# Side-chain changes in a minibinder against a NIPSNAP domain-containing protein

The target was a NIPSNAP domain-containing protein from Pseudomonadota.

Target sequence: MNHYLIELYTPNAVWQALPIQERQQYLADVGAAMGGLSNLGVELLTLTEIDTAVDQSSHHRFMGIWRFPNQQARDALLTGIQASGWYDYFDHVNAAGTEGDFQQHLDALAKF

Starting binder sequence: SKENFEELAEYLIELAKEDPEKLKEYVEELKEEMEEIKKKGGRPSSSLQIVAFLAIVIYQILQNQ

Computed backbone of the complex, before any changes:
Amino acid sequence: MNHYLIELYTPNAVWQALPIQERQQYLADVGAAMGGLSNLGVELLTLTEIDTAVDQSSHHRFMGIWRFPNQQARDALLTGIQASGWYDYFDHVNAAGTEGDFQQHLDALAKF
Amino acid sequence: SKENFEELAEYLIELAKEDPEKLKEYVEELKEEMEEIKKKGGRPSSSLQIVAFLAIVIYQILQNQ
């Protein structure tokens, strides 16, 4: 059963106070580390800039979308992200969910 | 470098399979080091932060196989 994580984030003042070379090194290290996780079923579906011109758009500037084989893998990634210092540098919102059925989704909305 | 982190990830995956208690000890040491740096008002280096990221994720995914 697929599990998902949506990340919405914006660089904050702590990030912007770092020298550019430190920002570049941190992101290079993040990118290098990502290559090691795909064999464990952690899938990075996309990292992108948010199109703020879209109606009802988020106030955040960046988005990541992930897929996992189970909740344990998603929880592990979230624990790792916290340890990486990511939340010190980015104002961040998470939305997490599990693969569902279209009719089941509509029923859940109707009875909310 | 990218090759260094990919090699580290492979090593940590094998360590999680061969000696998970040793990987757990390493994870705890990394957390303690980062916490000690922060208590002194410092900031962990990017390499320390990302090594901790890899070790934690790999340990937690593989500990309940």
């Amino acid at each position: 059963m697929n599990h998902y994580l949506i990340e919405l984030y914006t660089p904050n003042a702590v990030w912007q106070a770092l020298p550019i070379q430190e920002r570049q090194q941190y992101l290079a290290d993040v990118g290098a580390a990502m290559g090691g996780l795909s064999n464990l079923g952690v899938e990075l579906l996309t990292l992108t800039e948010i199109d703020t011109a879209v109606d009802q758009s988020s106030h955040h500037r960046f988005m990541g979308i992930w897929r996992f084989p189970n909740q344990q893998a998603r929880d592990a990634l979230l624990t790792g992200i916290q340890a990486s210092g990511w939340y010190d540098y980015f104002d961040h919102v998470n939305a997490a969910g599990t693969e569902g059925d279209f009719q089941q989704h509509l029923d859940a909305l109707a009875k909310f | 470098s990218k090759e260094n982190f990919e090699e580290l990830a492979e090593y940590l995956i094998e360590l999680a399979k061969e000696d998970p208690e040793k990987l757990k000890e390493y994870v705890e040491e990394l957390k303690e080091e980062m916490e000690e740096i922060k208590k002194k008002g410092g900031r962990p280096s990017s390499s320390l932060q990302i090594v901790a990221f890899l070790a934690i994720v790999i340990y937690q995914i593989l500990q309940n196989q």

All structures and binding effects described here were computed, not measured.

## R43A+F53H

In the starting binder, the initial reference, loop residue Arg43 formed a salt bridge with target Glu22, and Phe53 in helix 3 lay among target Ala33, Met34, Leu37, Leu77, Gly80, Ile81 and Ser84. R43A+F53H was predicted to weaken binding greatly. The mutant could not be placed reliably on the target. Polar histidine may have suited the largely hydrophobic pocket poorly, although the lost arginine could also have contributed.

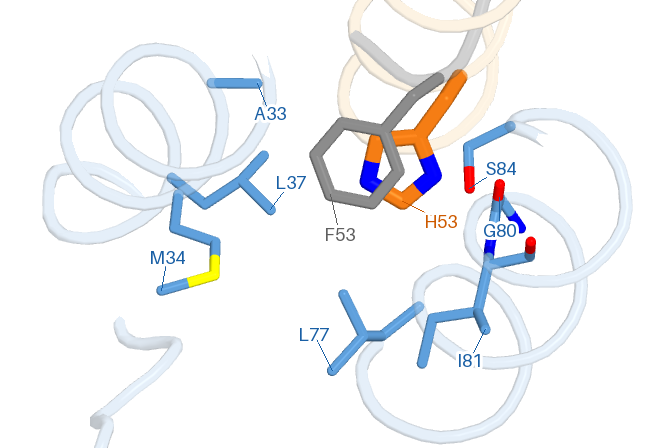
F53H beside target Leu37, Leu77 and Ile81, with the old side chain gray, the new one orange and target residues blue. Only one of the repeated predictions is pictured each time, with dashes for its possible hydrogen bonds; the description keeps to bonds found in a majority of the models.

## F53V+N64T

This mutant changed the binder's pocket residue Phe53 and loop residue Asn64, which hydrogen-bonded to target Gln72. Predicted affinity fell far below that of the reference. Val53 reached only target Gly80, Ala83 and Ser84, and Thr64 made no persistent contact. Valine was probably too short to fill the pocket, though its effect was not separated from that of N64T.

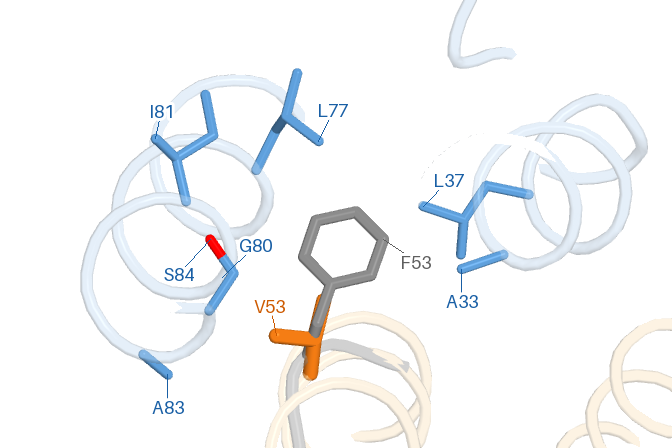
F53V with target Leu37, Leu77, Gly80 and Ser84.

## R43W+I50L

Binder Arg43 paired with target Glu22, while Ile50 in helix 3 rested against target Asp29 and Val30. R43W+I50L was harmful to modelled binding. Trp43 met target Val14, Asp88 and Tyr89, hydrogen-bonding to the last, and Leu50 added target Tyr26. These contacts may not have compensated for the lost charge or the altered shape at position 50.

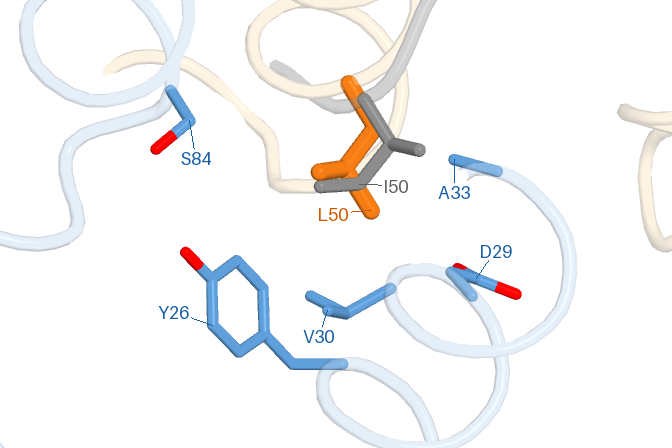
I50L with target Tyr26, Asp29 and Val30.

## F5Y+Y26F

Binder Phe5 in helix 1 touched target Asp29 and Ala32, whereas the binder's own Tyr26, in helix 2, had no stable target contact. The mutant complex was predicted to be tighter, and it became the reference. Tyr5 added a hydrogen bond to target Asp29 and contact with Ala33, while Phe26 stayed off the interface. Tyrosine plausibly helped by offering a hydroxyl to the carboxylate while preserving ring packing, but an indirect effect of Y26F remained possible.

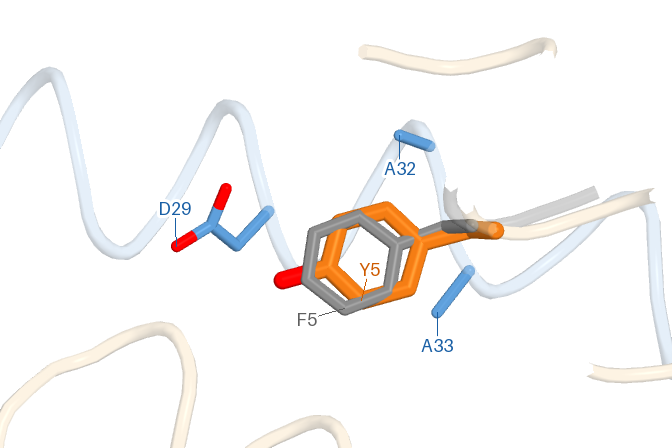
F5Y with target Asp29, Ala32 and Ala33.

## S46T+Q49N

In binder helix 3, Ser46 touched target Gln25 and Tyr26 and hydrogen-bonded to Asp29, and Gln49 bonded to the backbone of target Ser84. The prediction was that S46T+Q49N left binding about unchanged, and it was not kept. Thr46 lay against target Tyr26 and Asp29 without the hydrogen bond, and Asn49 bonded to the backbone of target Ala83 instead. Both sites appeared to tolerate similar polar residues.

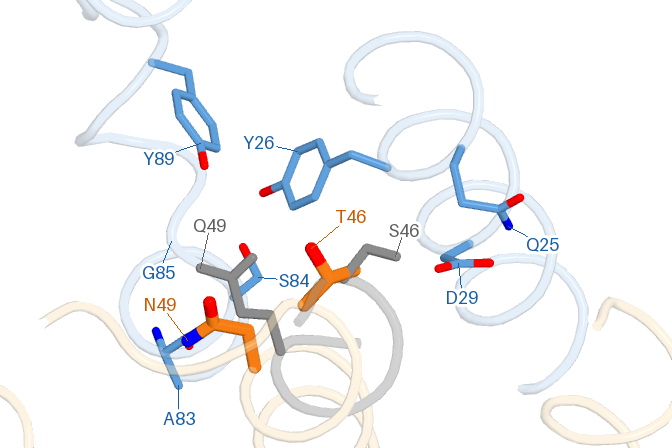
S46T and Q49N with target Tyr26, Asp29, Ala83 and Ser84.

## M34F+I61Q

Binder Met34 in helix 2 grazed target Ala83. Ile61 in helix 3 contacted target Leu40 and Ala73 and made a backbone hydrogen bond to Gln72. Computed affinity diminished relative to the reference. Phe34 reached target Ser84, and Gln61 kept its predecessor's partners while adding a bond to the Leu40 backbone, but binder Tyr5 lost its bond to target Asp29. Placing an amide against nonpolar side chains may have cost more than the new bond returned.

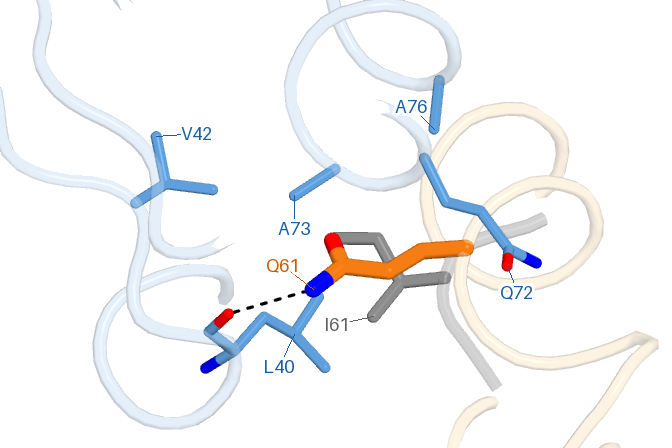
I61Q with target Leu40, Gln72 and Ala73.

## Q49A+I61L

These changes replaced binder Gln49, bonded to the target Ser84 backbone, and Ile61, next to target Leu40, Gln72 and Ala73. The pair was predicted to be detrimental to binding. Ala49 still touched Ser84 and Leu61 added target Ala76, but the hydrogen bonds at both positions disappeared, as did that of binder Tyr5. Those losses could explain the decline without singling out either change.

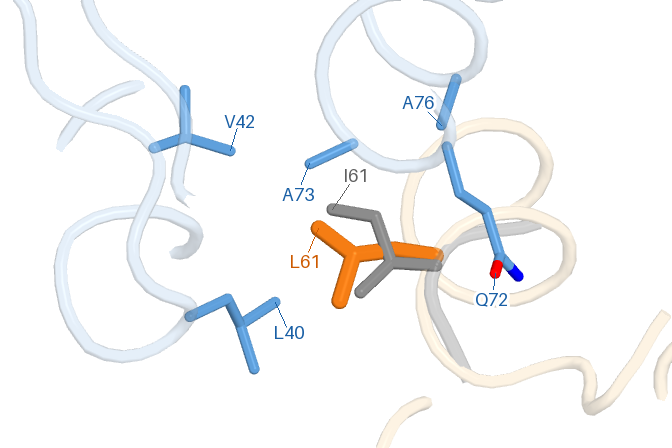
I61L with target Leu40, Gln72, Ala73 and Ala76.

## M34Q+Q60M

Binder Met34 only brushed target Ala83, while Gln60 in helix 3 lay on target Ala76 and Thr79, its backbone bonded to Gln72. The modelled complex was tighter, and this mutant became the reference, with F5Y+Y26F retained.

Gln34 hydrogen-bonded to the Ala83 backbone, and Met60 extended its packing to target Asp75. Binder Lys38 also gained a salt bridge with target Asp88, although Tyr5 lost its hydrogen bond. A donor near a backbone carbonyl and a flexible nonpolar chain over the alanine and threonine methyl groups were both plausible contributors.

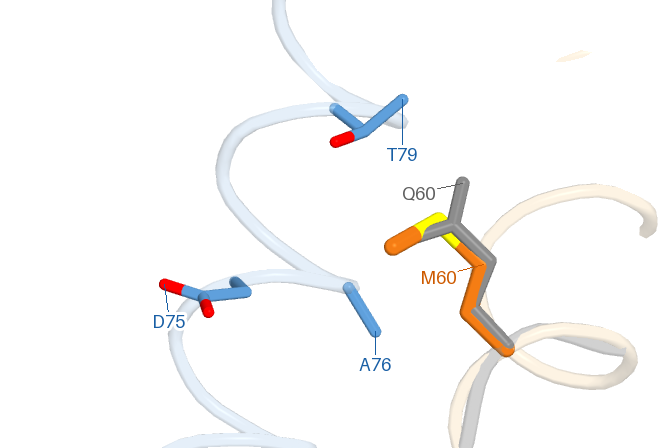
Q60M with target Asp75, Ala76 and Thr79.

## I13M+M60L

Binder Ile13 in helix 1 contacted target Leu40, and Met60 spanned target Asp75, Ala76 and Thr79. I13M+M60L was expected to leave binding essentially unchanged, so the reference stood. Met13 still met Leu40, and Leu60 kept Ala76 and Thr79 but not Asp75, suggesting that the Asp75 contact was dispensable.

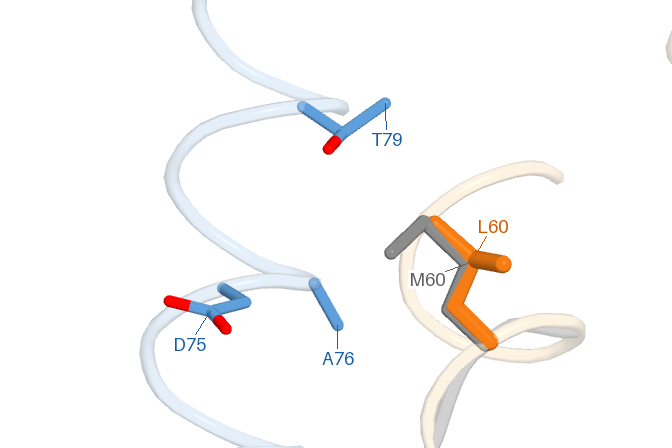
M60L with target Asp75, Ala76 and Thr79.

## I13M+L62I

Binder Ile13 and Leu62, the latter in helix 3, both leaned on target Leu40. Predicted affinity was retained, and the mutant was not adopted. Both new side chains made only glancing contact, and the backbone bonds from binder Met60 and Ile61 to target Gln72 were lost. This part of the interface seemed to tolerate some loosening.

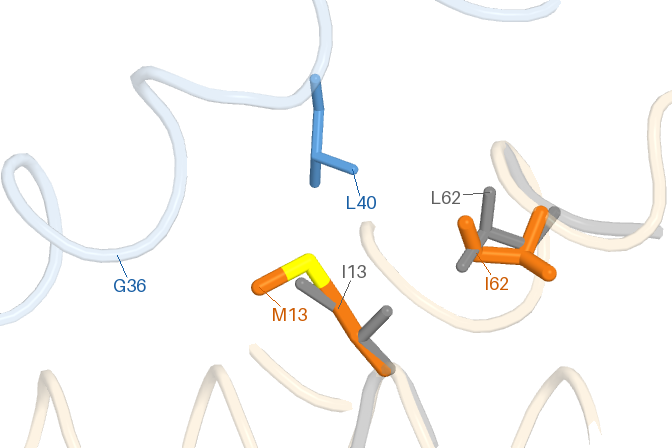
I13M and L62I with target Gly36 and Leu40.

## K38R+S46T

Binder Lys38 in helix 2 paired with target Asp88, while Ser46 touched target Tyr26 and bonded to Asp29. The changes were inconsequential for predicted binding and were not carried forward. Arg38 preserved the salt bridge, and Thr46 again traded the hydrogen bond for packing. Either positive side chain apparently served at position 38.

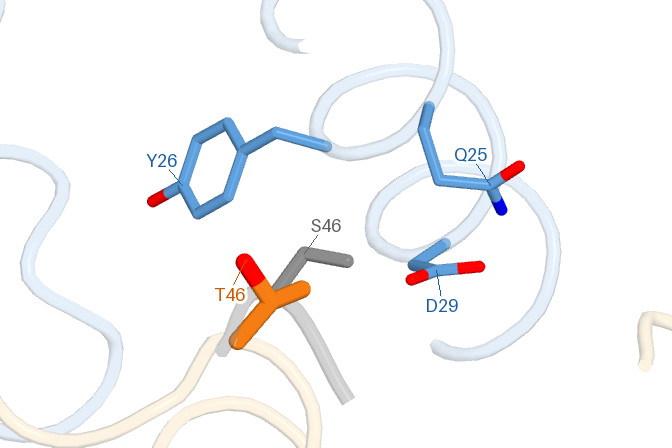
S46T with target Gln25, Tyr26 and Asp29.

## Q49E+V57F

In this reference, binder Gln49 touched target Tyr26 and Ser84 and hydrogen-bonded to Tyr89, and Val57 in helix 3 contacted target Leu37 and Ala76. The mutant complex was predicted to be looser. Glu49 kept those contacts but brought a negative charge near target Asp88. Phe57 additionally reached target Leu40, Val42 and Leu77, while binder helix 1 lost contact with target Ala33 and Gly36. Charge repulsion, wedging by the larger ring, or both could have been responsible.

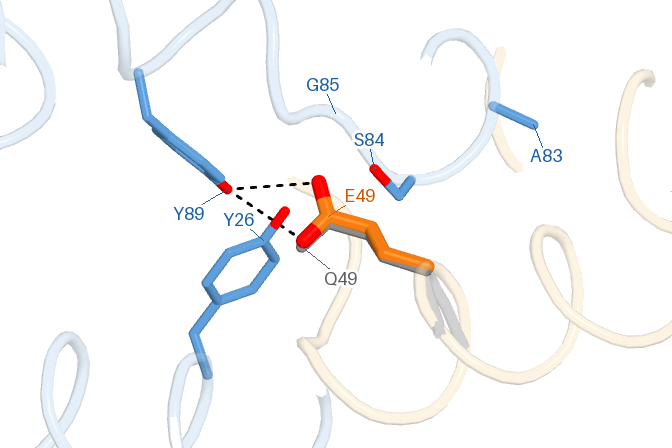
Q49E with target Tyr26, Ser84 and Tyr89.

## Y5I+M60A

Binder Tyr5 covered target Asp29, Ala32 and Ala33, and Met60 covered target Asp75, Ala76 and Thr79. The prediction was that Y5I+M60A weakened binding. Ile5 retained the same neighbors, but Ala60 packed only against Ala76, and the salt bridge to target Asp88 was lost. Reduced coverage at position 60 was a likely cause, though losing the ring at position 5 may also have mattered.

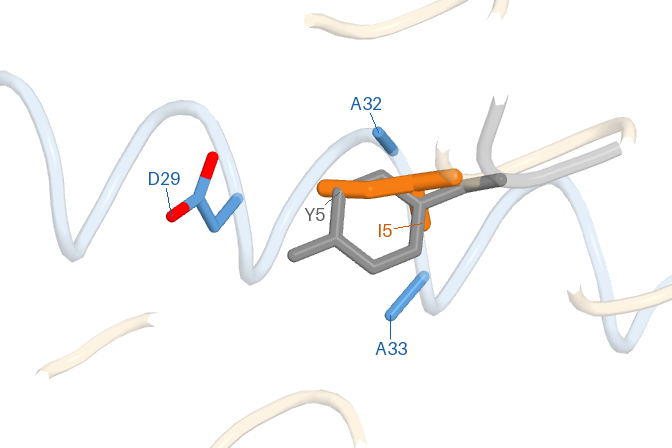
Y5I with target Asp29, Ala32 and Ala33.

## Q49N+M60L

This mutant shortened binder Gln49, which met target Tyr26, Ser84 and Tyr89, and Met60, which met target Asp75, Ala76 and Thr79. Computed affinity stayed near that of the reference, which was kept. Asn49 touched only Ser84, while Leu60 held Ala76 and Thr79. The salt bridge from binder Lys38 also disappeared, suggesting that it was not essential.

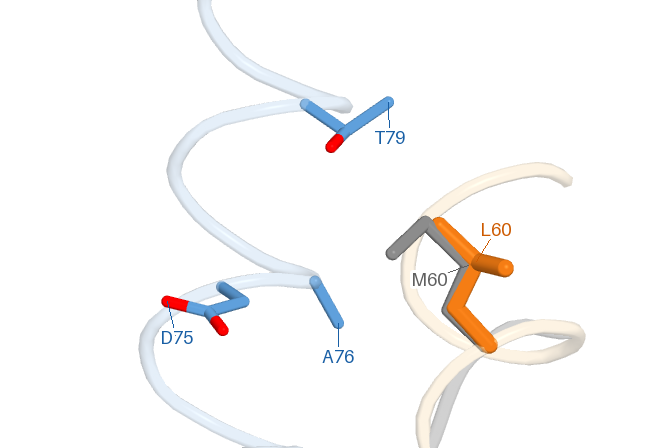
M60L with target Asp75, Ala76 and Thr79.

## S46T+Q49N in the M34Q+Q60M background

This pair recurred in the newer reference, where binder Ser46 and Gln49 hydrogen-bonded to target Asp29 and Tyr89, respectively. It again had little consequence for modelled binding and was set aside. Thr46 rested on target Tyr26 and Asp29, and Asn49 on target Ser84. Neither hydrogen bond survived, so these bonds probably offered little net advantage over bonding to water.

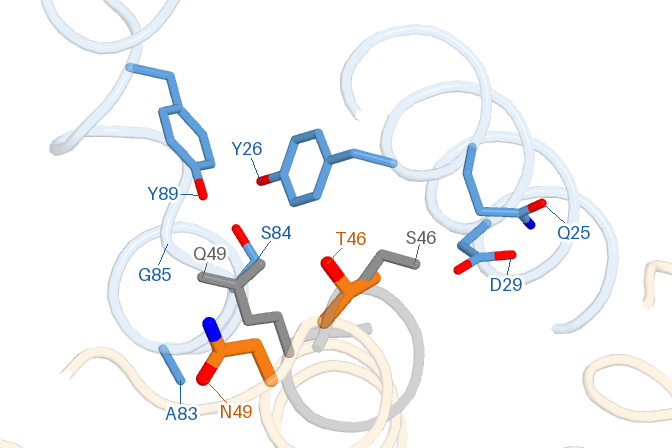
S46T and Q49N with target Tyr26, Asp29, Ser84 and Tyr89.

## L12F+Q49N

Binder Leu12 in helix 1 had no lasting target contact, whereas Gln49 engaged target Tyr26, Ser84 and Tyr89. The predicted complex was about as tight as before, and the reference remained. Phe12 also stayed clear of the target, and Asn49 kept only Ser84. Position 12 presumably had little bearing on the interface.

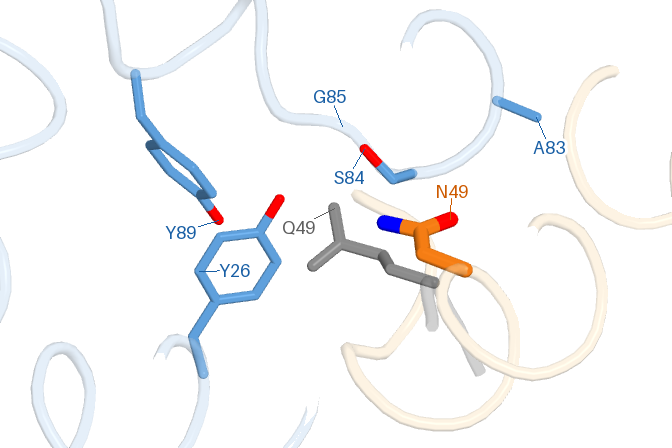
Q49N with target Tyr26, Ser84 and Tyr89.

## S46T+Q63M

Binder Ser46 bonded to target Asp29, and loop residue Gln63 made a backbone hydrogen bond to target Gln72. S46T+Q63M was predicted to leave binding much as it was, and it was not retained. Thr46 packed without its hydrogen bond, and Met63 made no consistent contact. Binder Tyr5 regained its bond to Asp29, which may have offset the losses.

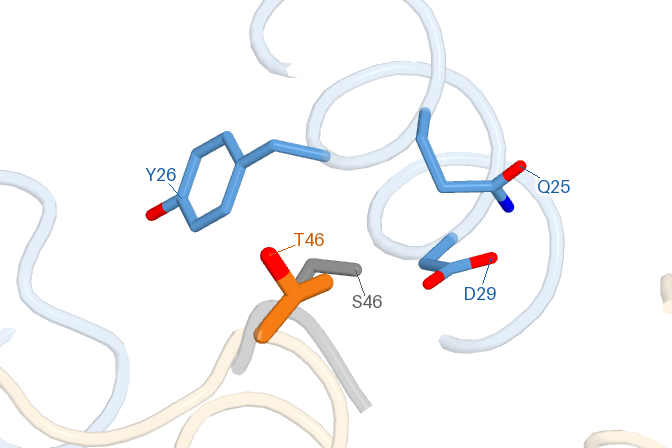
S46T with target Gln25, Tyr26 and Asp29.

## Q34K+I61F

Binder Gln34 bonded to the target Ala83 backbone, and Ile61 sat among target Leu40, Ala73 and Ala76. Predicted affinity dropped below that of the reference. Lys34 preserved the bond, but Phe61 lost Ala76, and neighboring binder Leu62 lost Leu40. The ring may have fitted this site less well than isoleucine, although a cost from the new charge was not excluded.

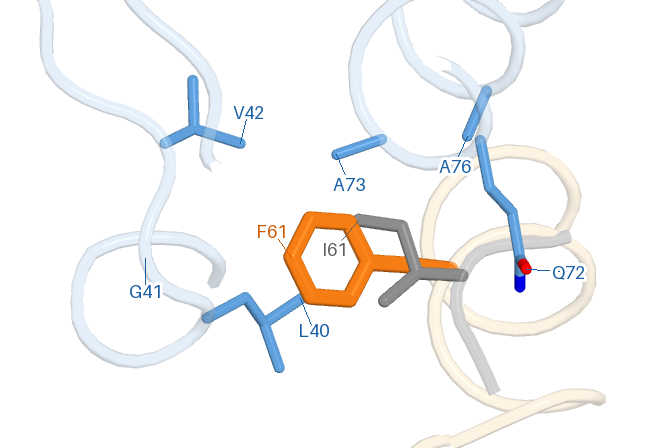
I61F with target Leu40, Ala73 and Ala76.

## S46K+M60Y

Binder Ser46 touched target Tyr26 and bonded to Asp29, while Met60 lay across target Asp75, Ala76 and Thr79. The changes were harmful to computed binding. Lys46 touched only Tyr26 and formed no salt bridge with Asp29, and Tyr60 packed only against Ala76. Because threonine at position 46 had shed the hydrogen bond without evident penalty, poor accommodation of either larger side chain seemed the likelier explanation.

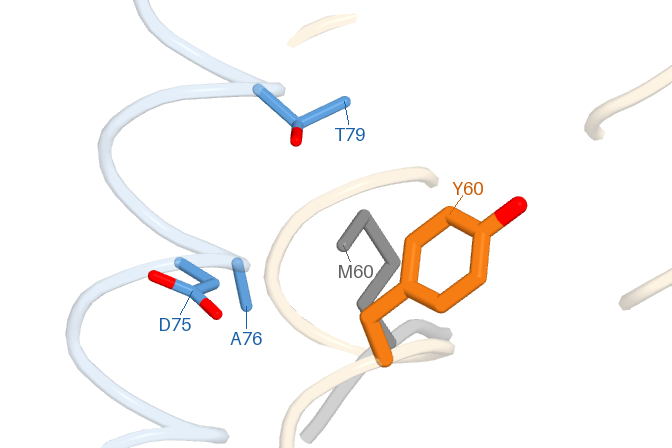
M60Y with target Asp75, Ala76 and Thr79.

## F5Y+Y26F+M34Q+Q60M and the target's preferences

The best design overall carried F5Y+Y26F+M34Q+Q60M. Its interface was modelled with confidence, and it was predicted to bind more tightly than the starting binder.

Final binder sequence: SKENYEELAEYLIELAKEDPEKLKEFVEELKEEQEEIKKKGGRPSSSLQIVAFLAIVIYMILQNQ

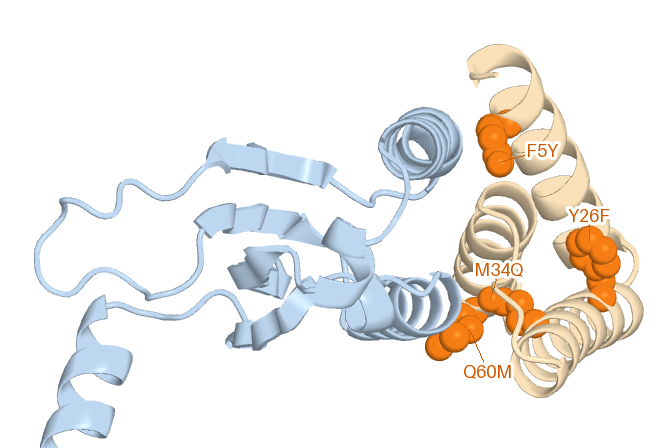
The whole final complex, with the target pale blue, the binder pale orange and the side chains that differ from the start as orange spheres.

The predictions favored a hydrophobic face on binder helix 3, formed by Ile50, Phe53, Leu54, Ile56, Val57, Met60 and Ile61, against the target helices bearing Leu37 and Leu77. Since changes came in pairs, preferences at single positions remained inferences. Position 53 appeared to need a large nonpolar ring, and position 60 a medium-sized aliphatic chain, methionine or leucine, reaching both target Ala76 and Thr79. The β-branched residues at positions 50, 57 and 61 were best left in place.

Around this core, the favored binder had Tyr5 over target Asp29, Ala32 and Ala33, and Gln34 bonded to the target Ala83 backbone. Serine or threonine served at binder position 46, glutamine or asparagine at 49, and lysine or arginine at 38.

The predictions disfavored mutants with a smaller or polar residue at 53, alanine or glutamate at 49, alanine at 60, or an aromatic ring at 57, 60 or 61, as well as both mutants lacking Arg43. Extra contacts alone did not ensure better predicted binding, and this target appeared to reward side chains matched in size, shape and charge to each site.